# A nanobody against a YlxR domain protein

The nanobody covers a helical face of its target, together with the loops beside it. That target is a YlxR domain-containing protein from unclassified Chloroflexota, and the sequence may be just one domain of it.

Target: MKHIPQRTCIACREVKPKRQLIRVVYSSATRIAEVDRSGRKPGRGAYLCSASSCWGKRLSKNRLEHVLRGRIGNENWADIVRSGAELTANVEERSLEVGDLE

Starting nanobody: EVQLQASGGGFVQPGGSLRLSCAASGATSNPLLMGWFRQAPGKEREFVSAILIGPNGRHYYADSVKGRFTISRDNSKNTVYLQMNSLRAEDTATYYCAWFVDSEDDNVDFYWGQGTQVTVSS

Folding the sequences together gives this model.
Amino acid sequence: MKHIPQRTCIACREVKPKRQLIRVVYSSATRIAEVDRSGRKPGRGAYLCSASSCWGKRLSKNRLEHVLRGRIGNENWADIVRSGAELTANVEERSLEVGDLE
Amino acid sequence: EVQLQASGGGFVQPGGSLRLSCAASGATSNPLLMGWFRQAPGKEREFVSAILIGPNGRHYYADSVKGRFTISRDNSKNTVYLQMNSLRAEDTATYYCAWFVDSEDDNVDFYWGQGTQVTVSS
Repeated sequence: MKHIPQRTCIACREVKPKRQLIRVVYSSATRIAEVDRSGRKPGRGAYLCSASSCWGKRLSKNRLEHVLRGRIGNENWADIVRSGAELTANVEERSLEVGDLE
Repeated sequence: EVQLQASGGGFVQPGGSLRLSCAASGATSNPLLMGWFRQAPGKEREFVSAILIGPNGRHYYADSVKGRFTISRDNSKNTVYLQMNSLRAEDTATYYCAWFVDSEDDNVDFYWGQGTQVTVSS
């Protein structure tokens, strides 16, 4: 019988099938966190929706570090932010209406 | 509250140059990153370039634009620029500027400007 694994988005706390979430993986060996599109990279993972709010207002550096159990330097954080913007750029969630999502 | 105004698009022949600018108003704090994305019809929006703000600021470029595009900012203004040289037909797209601002909870606020059209055609 086929069973589809589910994970909780660390930002919005919704439970979804794993394949509908974006994995961010942390390697203690390299001390680098990165988006893992394959889902197969070794390391501790965190899962997020593809919604822009889950990569912006609902996600903090501190929360991601806590879930991944690793430090995320400023350049690594900037790379993750950039990746989130790339992944969510076509999913309109009130498309960065200034002030509306405060 | 940040508002972004992108400008500088237009029509240009292959091999030509354009300079885009993105001016911000209402900014009360420095962004983490300022950058440019582009979207051609029927394609996903893709990263073009970004600049990390800070004393050790770095410039990021997509592989497809390295060596042809240069991102810069005006230290005295809330303005980021994209100098686009050696333009090709595949650079035709709507170009969007973006600011990514650290908020009080270590969250990031994403601010997007209206796009400016770049058309590279013979």

The structures and binding effects here are a model's predictions, plausible but never measured. Numbering runs sequentially along each chain and follows no antibody scheme. Each round mutates the incumbent, the best design so far, which stays in place unless a variant beats it.

## The helical face and its neighboring loop

Problem 1. What happens when CDR1 takes the mutation L to I at position 33?

Solution. Predicted binding is much weaker. The binder's L33 rests against target A78 and V81, whereas the variant has no reliable docked position. Isoleucine is equally hydrophobic but branches nearer the backbone, so shape probably matters here.

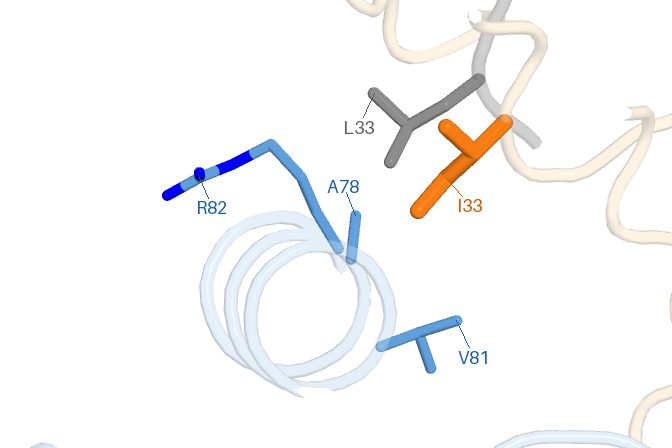
L to I at position 33 near target A78, V81 and R82, with the old side chain gray, the new one orange and target residues blue. Throughout, dashed lines are the polar contacts of just the one model drawn; only those that persist from model to model count as bonds in the text.

Problem 2. How does the design fare with N to S at position 56 in CDR2, plus D to G at position 106 and N to T at position 107 in CDR3?

Solution. It is predicted to bind more tightly, and all three mutations carry forward. The binder's N56 only grazes target E75, but S56 hydrogen-bonds to it. G106 replaces a loosely touching aspartate and forms a backbone hydrogen bond with target K61. T107 gives up asparagine's hydrogen bonds to the backbone of target K57 and S60, and lies against K57, L59 and S60. Elsewhere, binder D102 gains a hydrogen bond to target W77. No single mutation can take the credit.

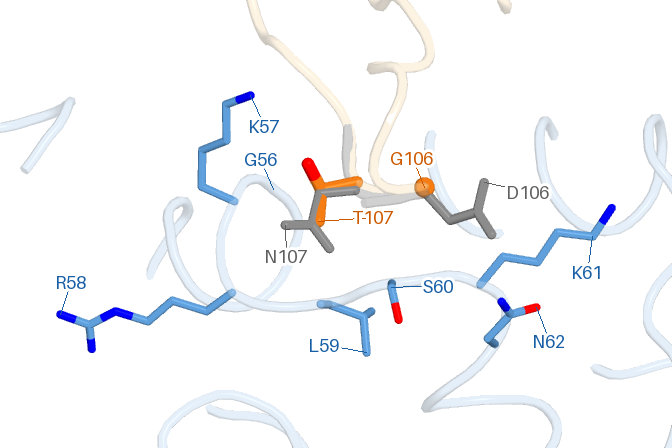
N to T at position 107 and D to G at position 106, with target residues G56 through N62.

Problem 3. What follows from F to Y at position 100 and T to S at position 107, both in CDR3?

Solution. Predicted affinity holds about level, so neither is kept. Binder Y100 covers target V81 and A85 as phenylalanine does. The smaller S107 keeps target K57 but loses L59 and S60, suggesting that those two contacts are dispensable.

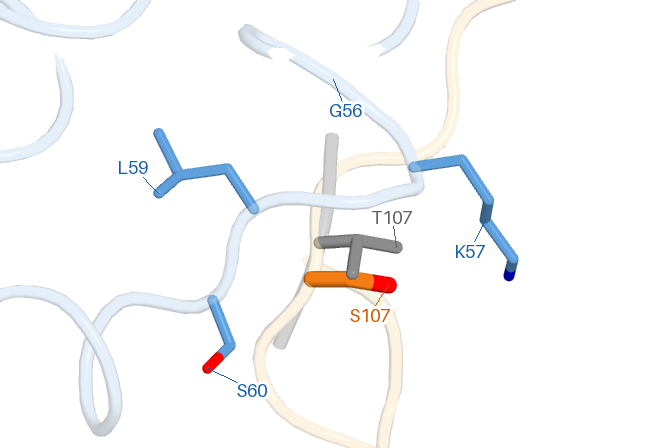
T to S at position 107, with target G56, K57, L59 and S60.

Problem 4. What is the effect of L to V at position 32 in CDR1 together with L to F at position 52 in CDR2?

Solution. The variant is expected to be a far weaker binder. In the incumbent, L32 nestles against target W77, A78 and V81, and L52 touches A78. With both replaced, no convincing complex emerges. Valine may reach too little or phenylalanine may crowd the helix, but the pair cannot be separated.

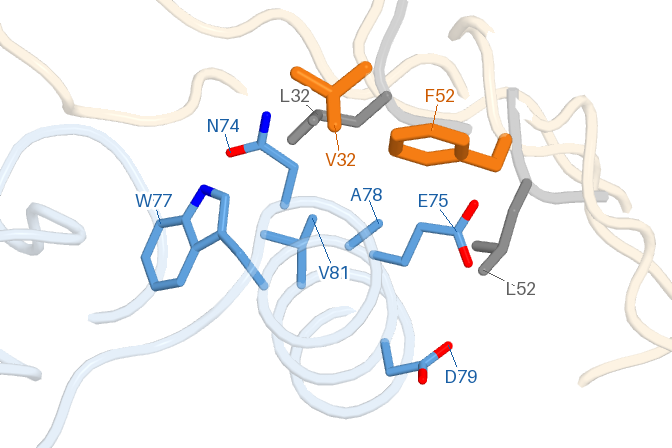
L to F at position 52 and L to V at position 32, with target E75, W77, A78 and V81 among the residues drawn.

## CDR3 and the helix it flanks

Problem 5. How does CDR3 respond to D to P at position 105?

Solution. The modelled interaction gets weaker. Both residues merely brush target S60, yet the nanobody shifts: its L52 loses target A78 and its S56 loses a backbone hydrogen bond to target E75, while some contacts of the starting design return. Proline restricts the backbone and may reshape the loop.

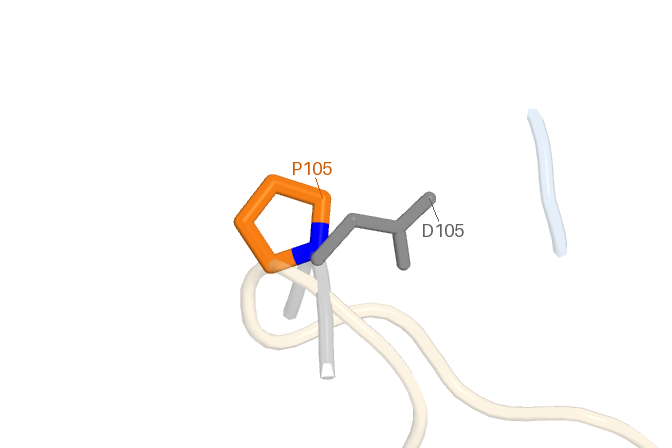
D to P at position 105, with no target residue close enough to draw.

Problem 6. What comes of G to N at position 106 and F to Y at position 110 in CDR3?

Solution. Predicted binding is essentially unchanged, and the incumbent stays. Binder N106 retains the bond to target K61, which uses only backbone atoms and evidently does not need glycine. Binder Y110 still meets target G56 but loses phenylalanine's contact with W55.

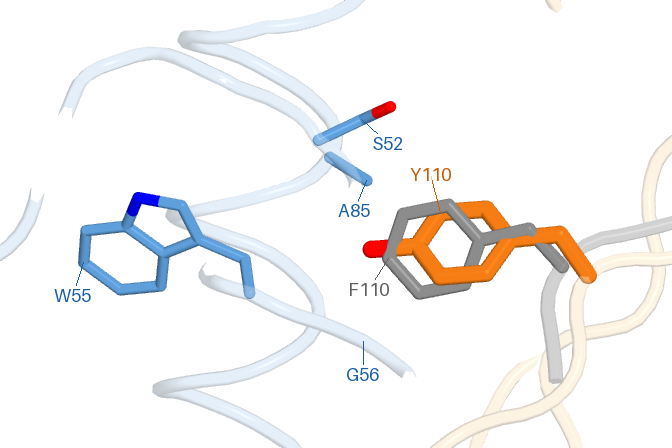
F to Y at position 110, with target S52, W55, G56 and A85.

Problem 7. What does L to D at position 52 do in CDR2?

Solution. Predicted affinity falls. Aspartate scarcely reaches target A78, where leucine sits snugly, and binder S56 loses a hydrogen bond to target E75. Binder R58 gains bonds to target E75 and D79, but these do not compensate. A negative charge probably sits poorly beside those two acidic residues.

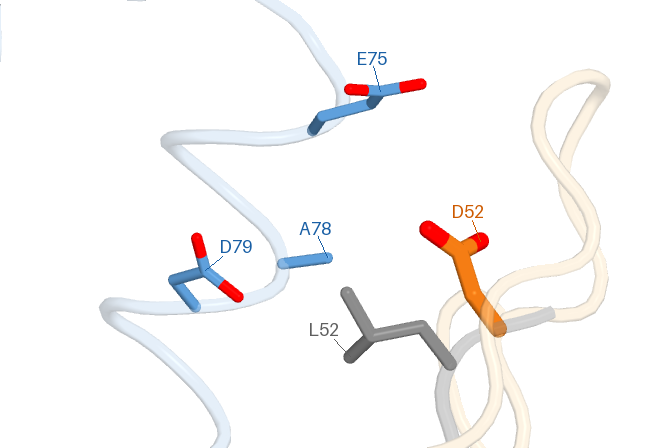
L to D at position 52, with target E75, A78 and D79.

Problem 8. How do F to W at position 100 and D to N at position 105 affect the design?

Solution. The modelled interaction is about as strong as before, and neither mutation is adopted. Binder W100 lies on target V81 and A85, so this spot seems to have room for a larger ring. N105, like aspartate, only skims target S60. Binder F110 loses target G56 with little apparent cost.

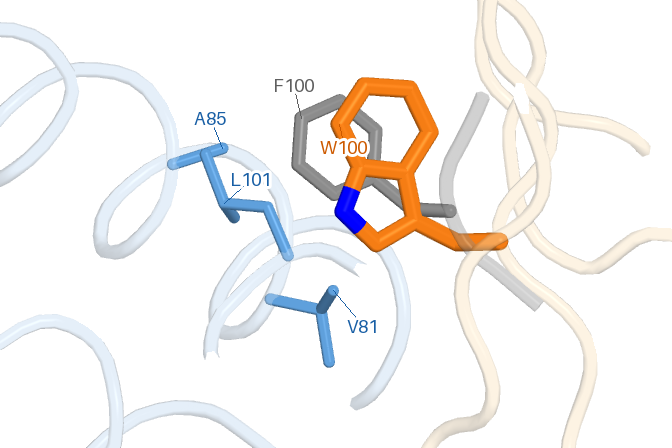
F to W at position 100, with target V81, A85 and L101.

## CDR1 and CDR2 along the helix

Problem 9. What happens with L to E at position 33?

Solution. The variant is predicted to bind much more weakly. The incumbent's L33 contacts target V81 and R82, and with glutamate the model cannot settle on a placement. Although R82 offers an opposite charge, burying a carboxylate against V81 is likely costly. Together with the isoleucine result, this suggests the site selects for both shape and nonpolar character.

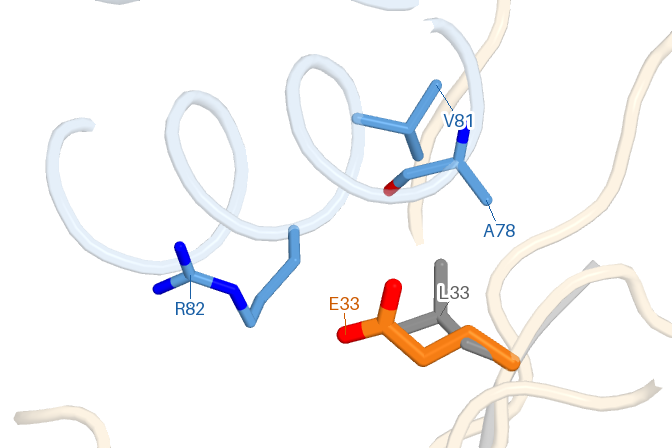
L to E at position 33, overlaid on the incumbent's pose, with target A78, V81 and R82.

Problem 10. What happens with L to Q at position 52?

Solution. Predicted binding is stronger, and Q52 joins the incumbent. Glutamine keeps leucine's contact with target A78, also leans on E75, and hydrogen-bonds to the E75 backbone. Binder R58 gains a salt bridge to E75 as well. Unlike aspartate, glutamine is neutral and can donate hydrogen bonds, which plausibly suits this acidic stretch.

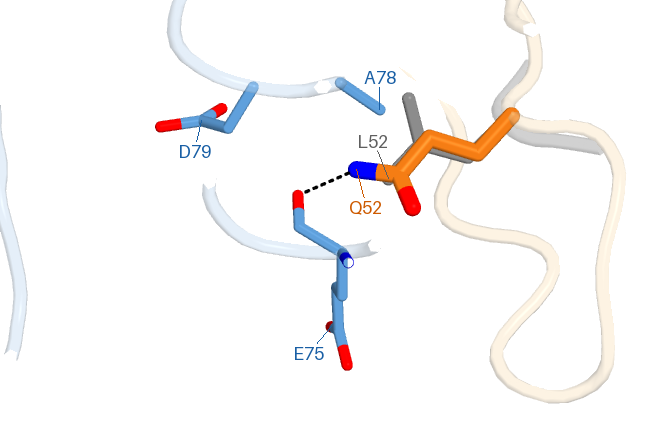
L to Q at position 52, with target E75, A78 and D79.

## CDR3 against the target's loop

Problem 11. How does the design respond to D to Y at position 109?

Solution. It is expected to be a weaker binder. Its D109 forms a salt bridge with target K57, while tyrosine finds no lasting partner. The bond from binder S103 to K57 also goes, as do the contacts of binder T107 with target L59 and binder R58 with target E75. The cost may come from this wider disturbance as much as from the missing charge.

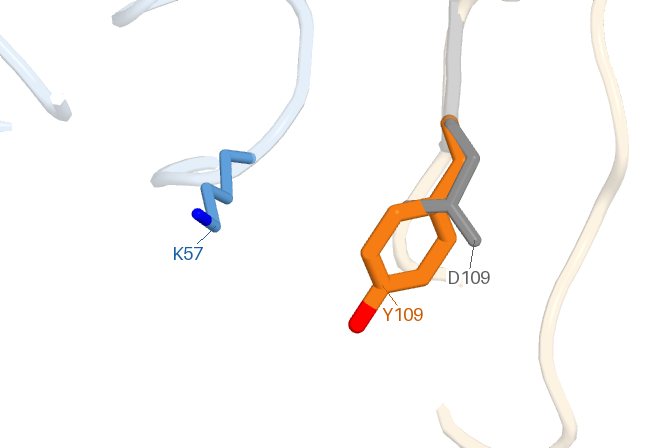
D to Y at position 109, with target K57.

Problem 12. What results from V to M at position 108?

Solution. Predicted affinity falls sharply. Binder V108 fits against target W77 and V81. Methionine keeps V81, touches G56 and makes backbone hydrogen bonds with K57 and L59, but loses W77. Binder D102, S103 and R58 also lose their bonds to target W77, K57 and E75, respectively. A compact side chain probably seats CDR3 in a way that a long, flexible one cannot.

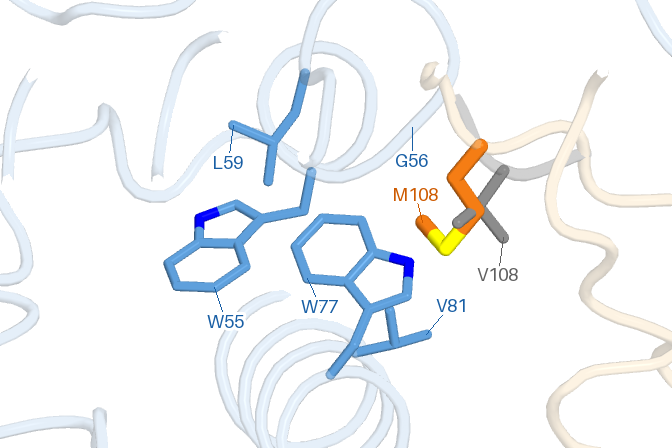
V to M at position 108, with target W55, G56, L59, W77 and V81.

Problem 13. What about F to W at position 100 combined with G to A at position 106?

Solution. Predicted binding hardly moves, so the incumbent remains. Binder W100 again covers target V81 and A85, and binder F110 again loses target G56. A106 preserves the backbone bond to target K61, further evidence that the bond tolerates different side chains.

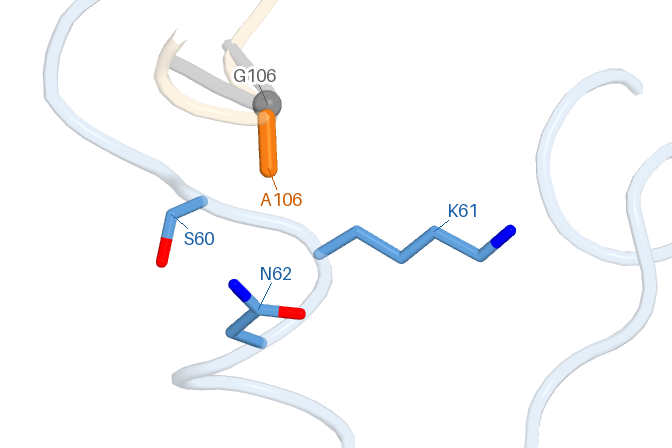
G to A at position 106, with target S60, K61 and N62.

Problem 14. What is the effect of S to Y at position 103?

Solution. The modelled interaction weakens. Serine hydrogen-bonds to target K57, whereas tyrosine makes no persistent contact. Binder Q52 also loses its bond to the backbone of target E75, binder D102 its bond to target W77, and binder T107 its contact with target L59. The ring may unsettle the loop and, through it, the wider interface.

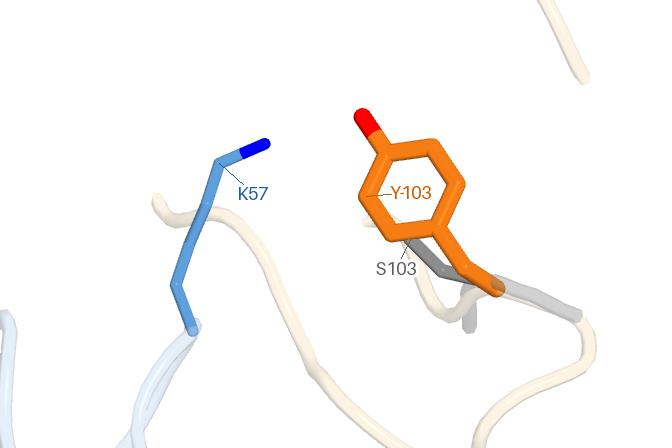
S to Y at position 103, with target K57.

## CDR2 and the first half of CDR3

Problem 15. How does the design fare with R to K at position 58 in CDR2 and S to R at position 103 in CDR3?

Solution. Predicted affinity rises, and both mutations carry forward. Binder R58 pairs with target E75, while K58 forms its salt bridge with D79 instead. R103 has no stable target contact, and binder F110 gains target A85. The bonds from binder S103 and D109 to target K57 disappear, as does that from D102 to target W77. None is therefore indispensable, and losing the K57 bonds may not by itself explain rounds 11 and 14. The new salt bridge may help, but neither mutation is tested alone.

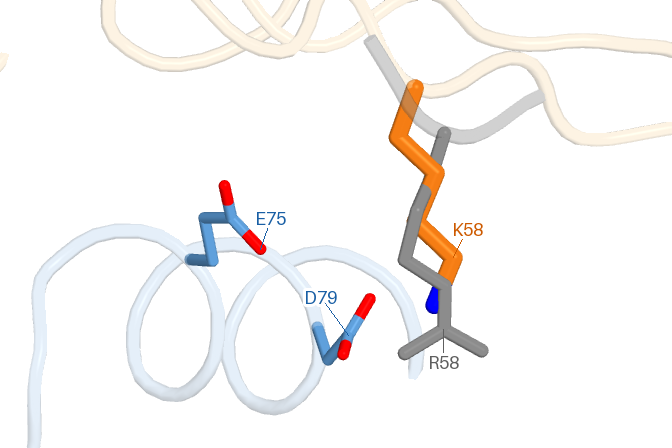
R to K at position 58, with target E75 and D79.

Problem 16. What follows from I to A at position 53 in CDR2 and D to N at position 102 in CDR3?

Solution. The variant is expected to be a stronger binder and becomes the incumbent. Position 53 holds no contact with the target in either form, and N102 grazes target W77 just as aspartate does. Binder Q52 gains a hydrogen bond to target D79, while F110 loses target A85. The mutated residues' own contacts do not explain the gain.

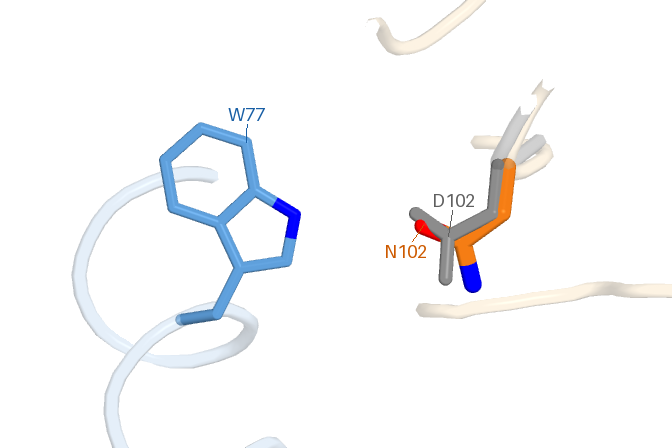
D to N at position 102, with target W77.

Problem 17. What does E to S at position 104 do?

Solution. Predicted affinity stays much the same, and the mutation is not kept. Neither residue engages the target consistently. Binder K58 picks up target E75 and binder F110 regains target A85, without a clear benefit.

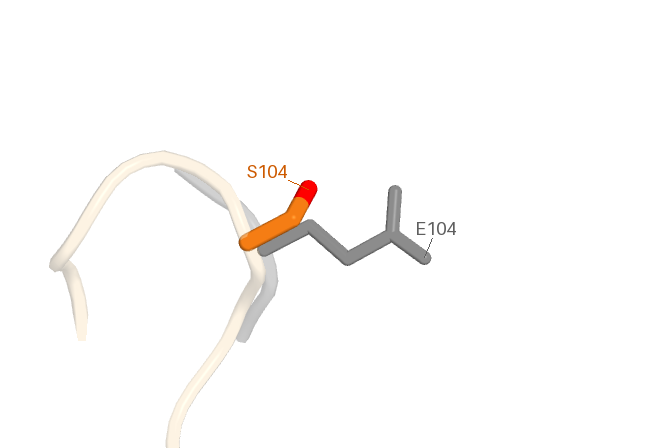
E to S at position 104, with no target residue close enough to draw.

Problem 18. What happens when R to T at position 103 accompanies E to S at position 104?

Solution. The variant is predicted to bind about as tightly, leaving the incumbent in place. Binder T103 just brushes target K57, S104 stays clear of the target, and binder K58 adds a salt bridge to target E75. Since round 17 finds S104 neutral, arginine appears unnecessary at position 103.

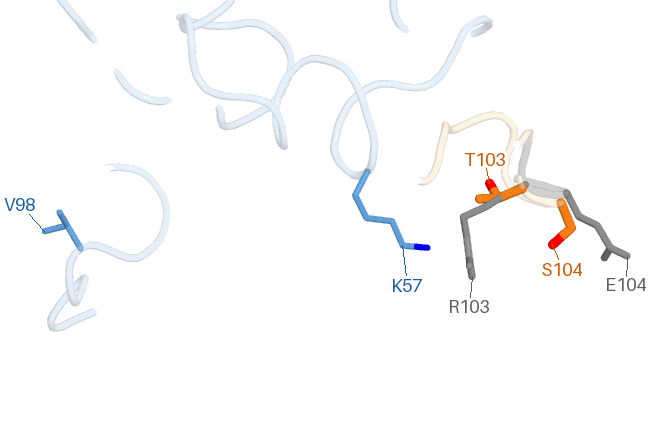
R to T at position 103 and E to S at position 104, with target K57 and V98.

## The whole interface

The best design comes from round 16 and carries the new residues Q52, A53, S56, K58, N102, R103, G106 and T107. Its interface is modelled with confidence, and it is predicted to bind far more tightly than the starting nanobody.

Final nanobody: EVQLQASGGGFVQPGGSLRLSCAASGATSNPLLMGWFRQAPGKEREFVSAIQAGPSGKHYYADSVKGRFTISRDNSKNTVYLQMNSLRAEDTATYYCAWFVNREDGTVDFYWGQGTQVTVSS

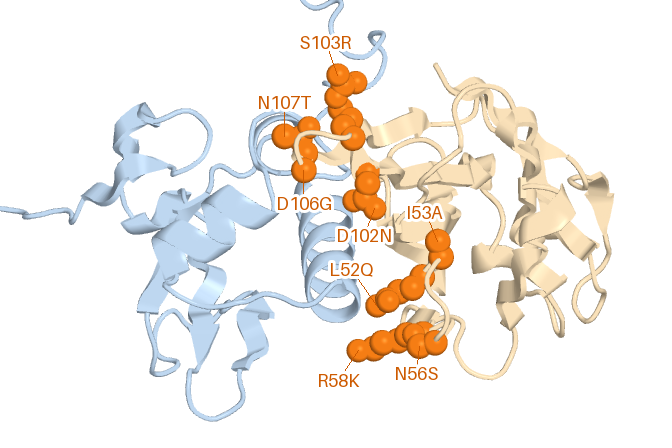
The final complex, with the target pale blue, the binder pale orange and side chains that differ from the start as orange spheres.

The predictions favor closely fitted nonpolar side chains on the target patch of W77, A78 and V81. That means leucine at binder position 33 and valine at 108, and probably leucine at 32, which is only changed as part of a pair. Binder position 100, over target V81 and A85, accepts any of the three aromatics tried, and 110 accepts F or Y. Framework residues F37, E44, F47 and Y60, never mutated, extend the interface over the target from D79 to N90.

At target E75 and D79, the predictions favor hydrogen-bond donors and positive charge: glutamine at binder position 52, with serine at 56 and lysine at 58, though the latter two arrive alongside other mutations. Along target G56 to K61, the hydrogen bonds that persist are between backbones, from binder positions 106 and 108, and G, A or N all serve at 106.

The mutations predicted to weaken binding, and so to be avoided, are I or E at binder position 33, D at 52, Y at 103 or 109, P at 105, M at 108, and the combination of V at 32 with F at 52.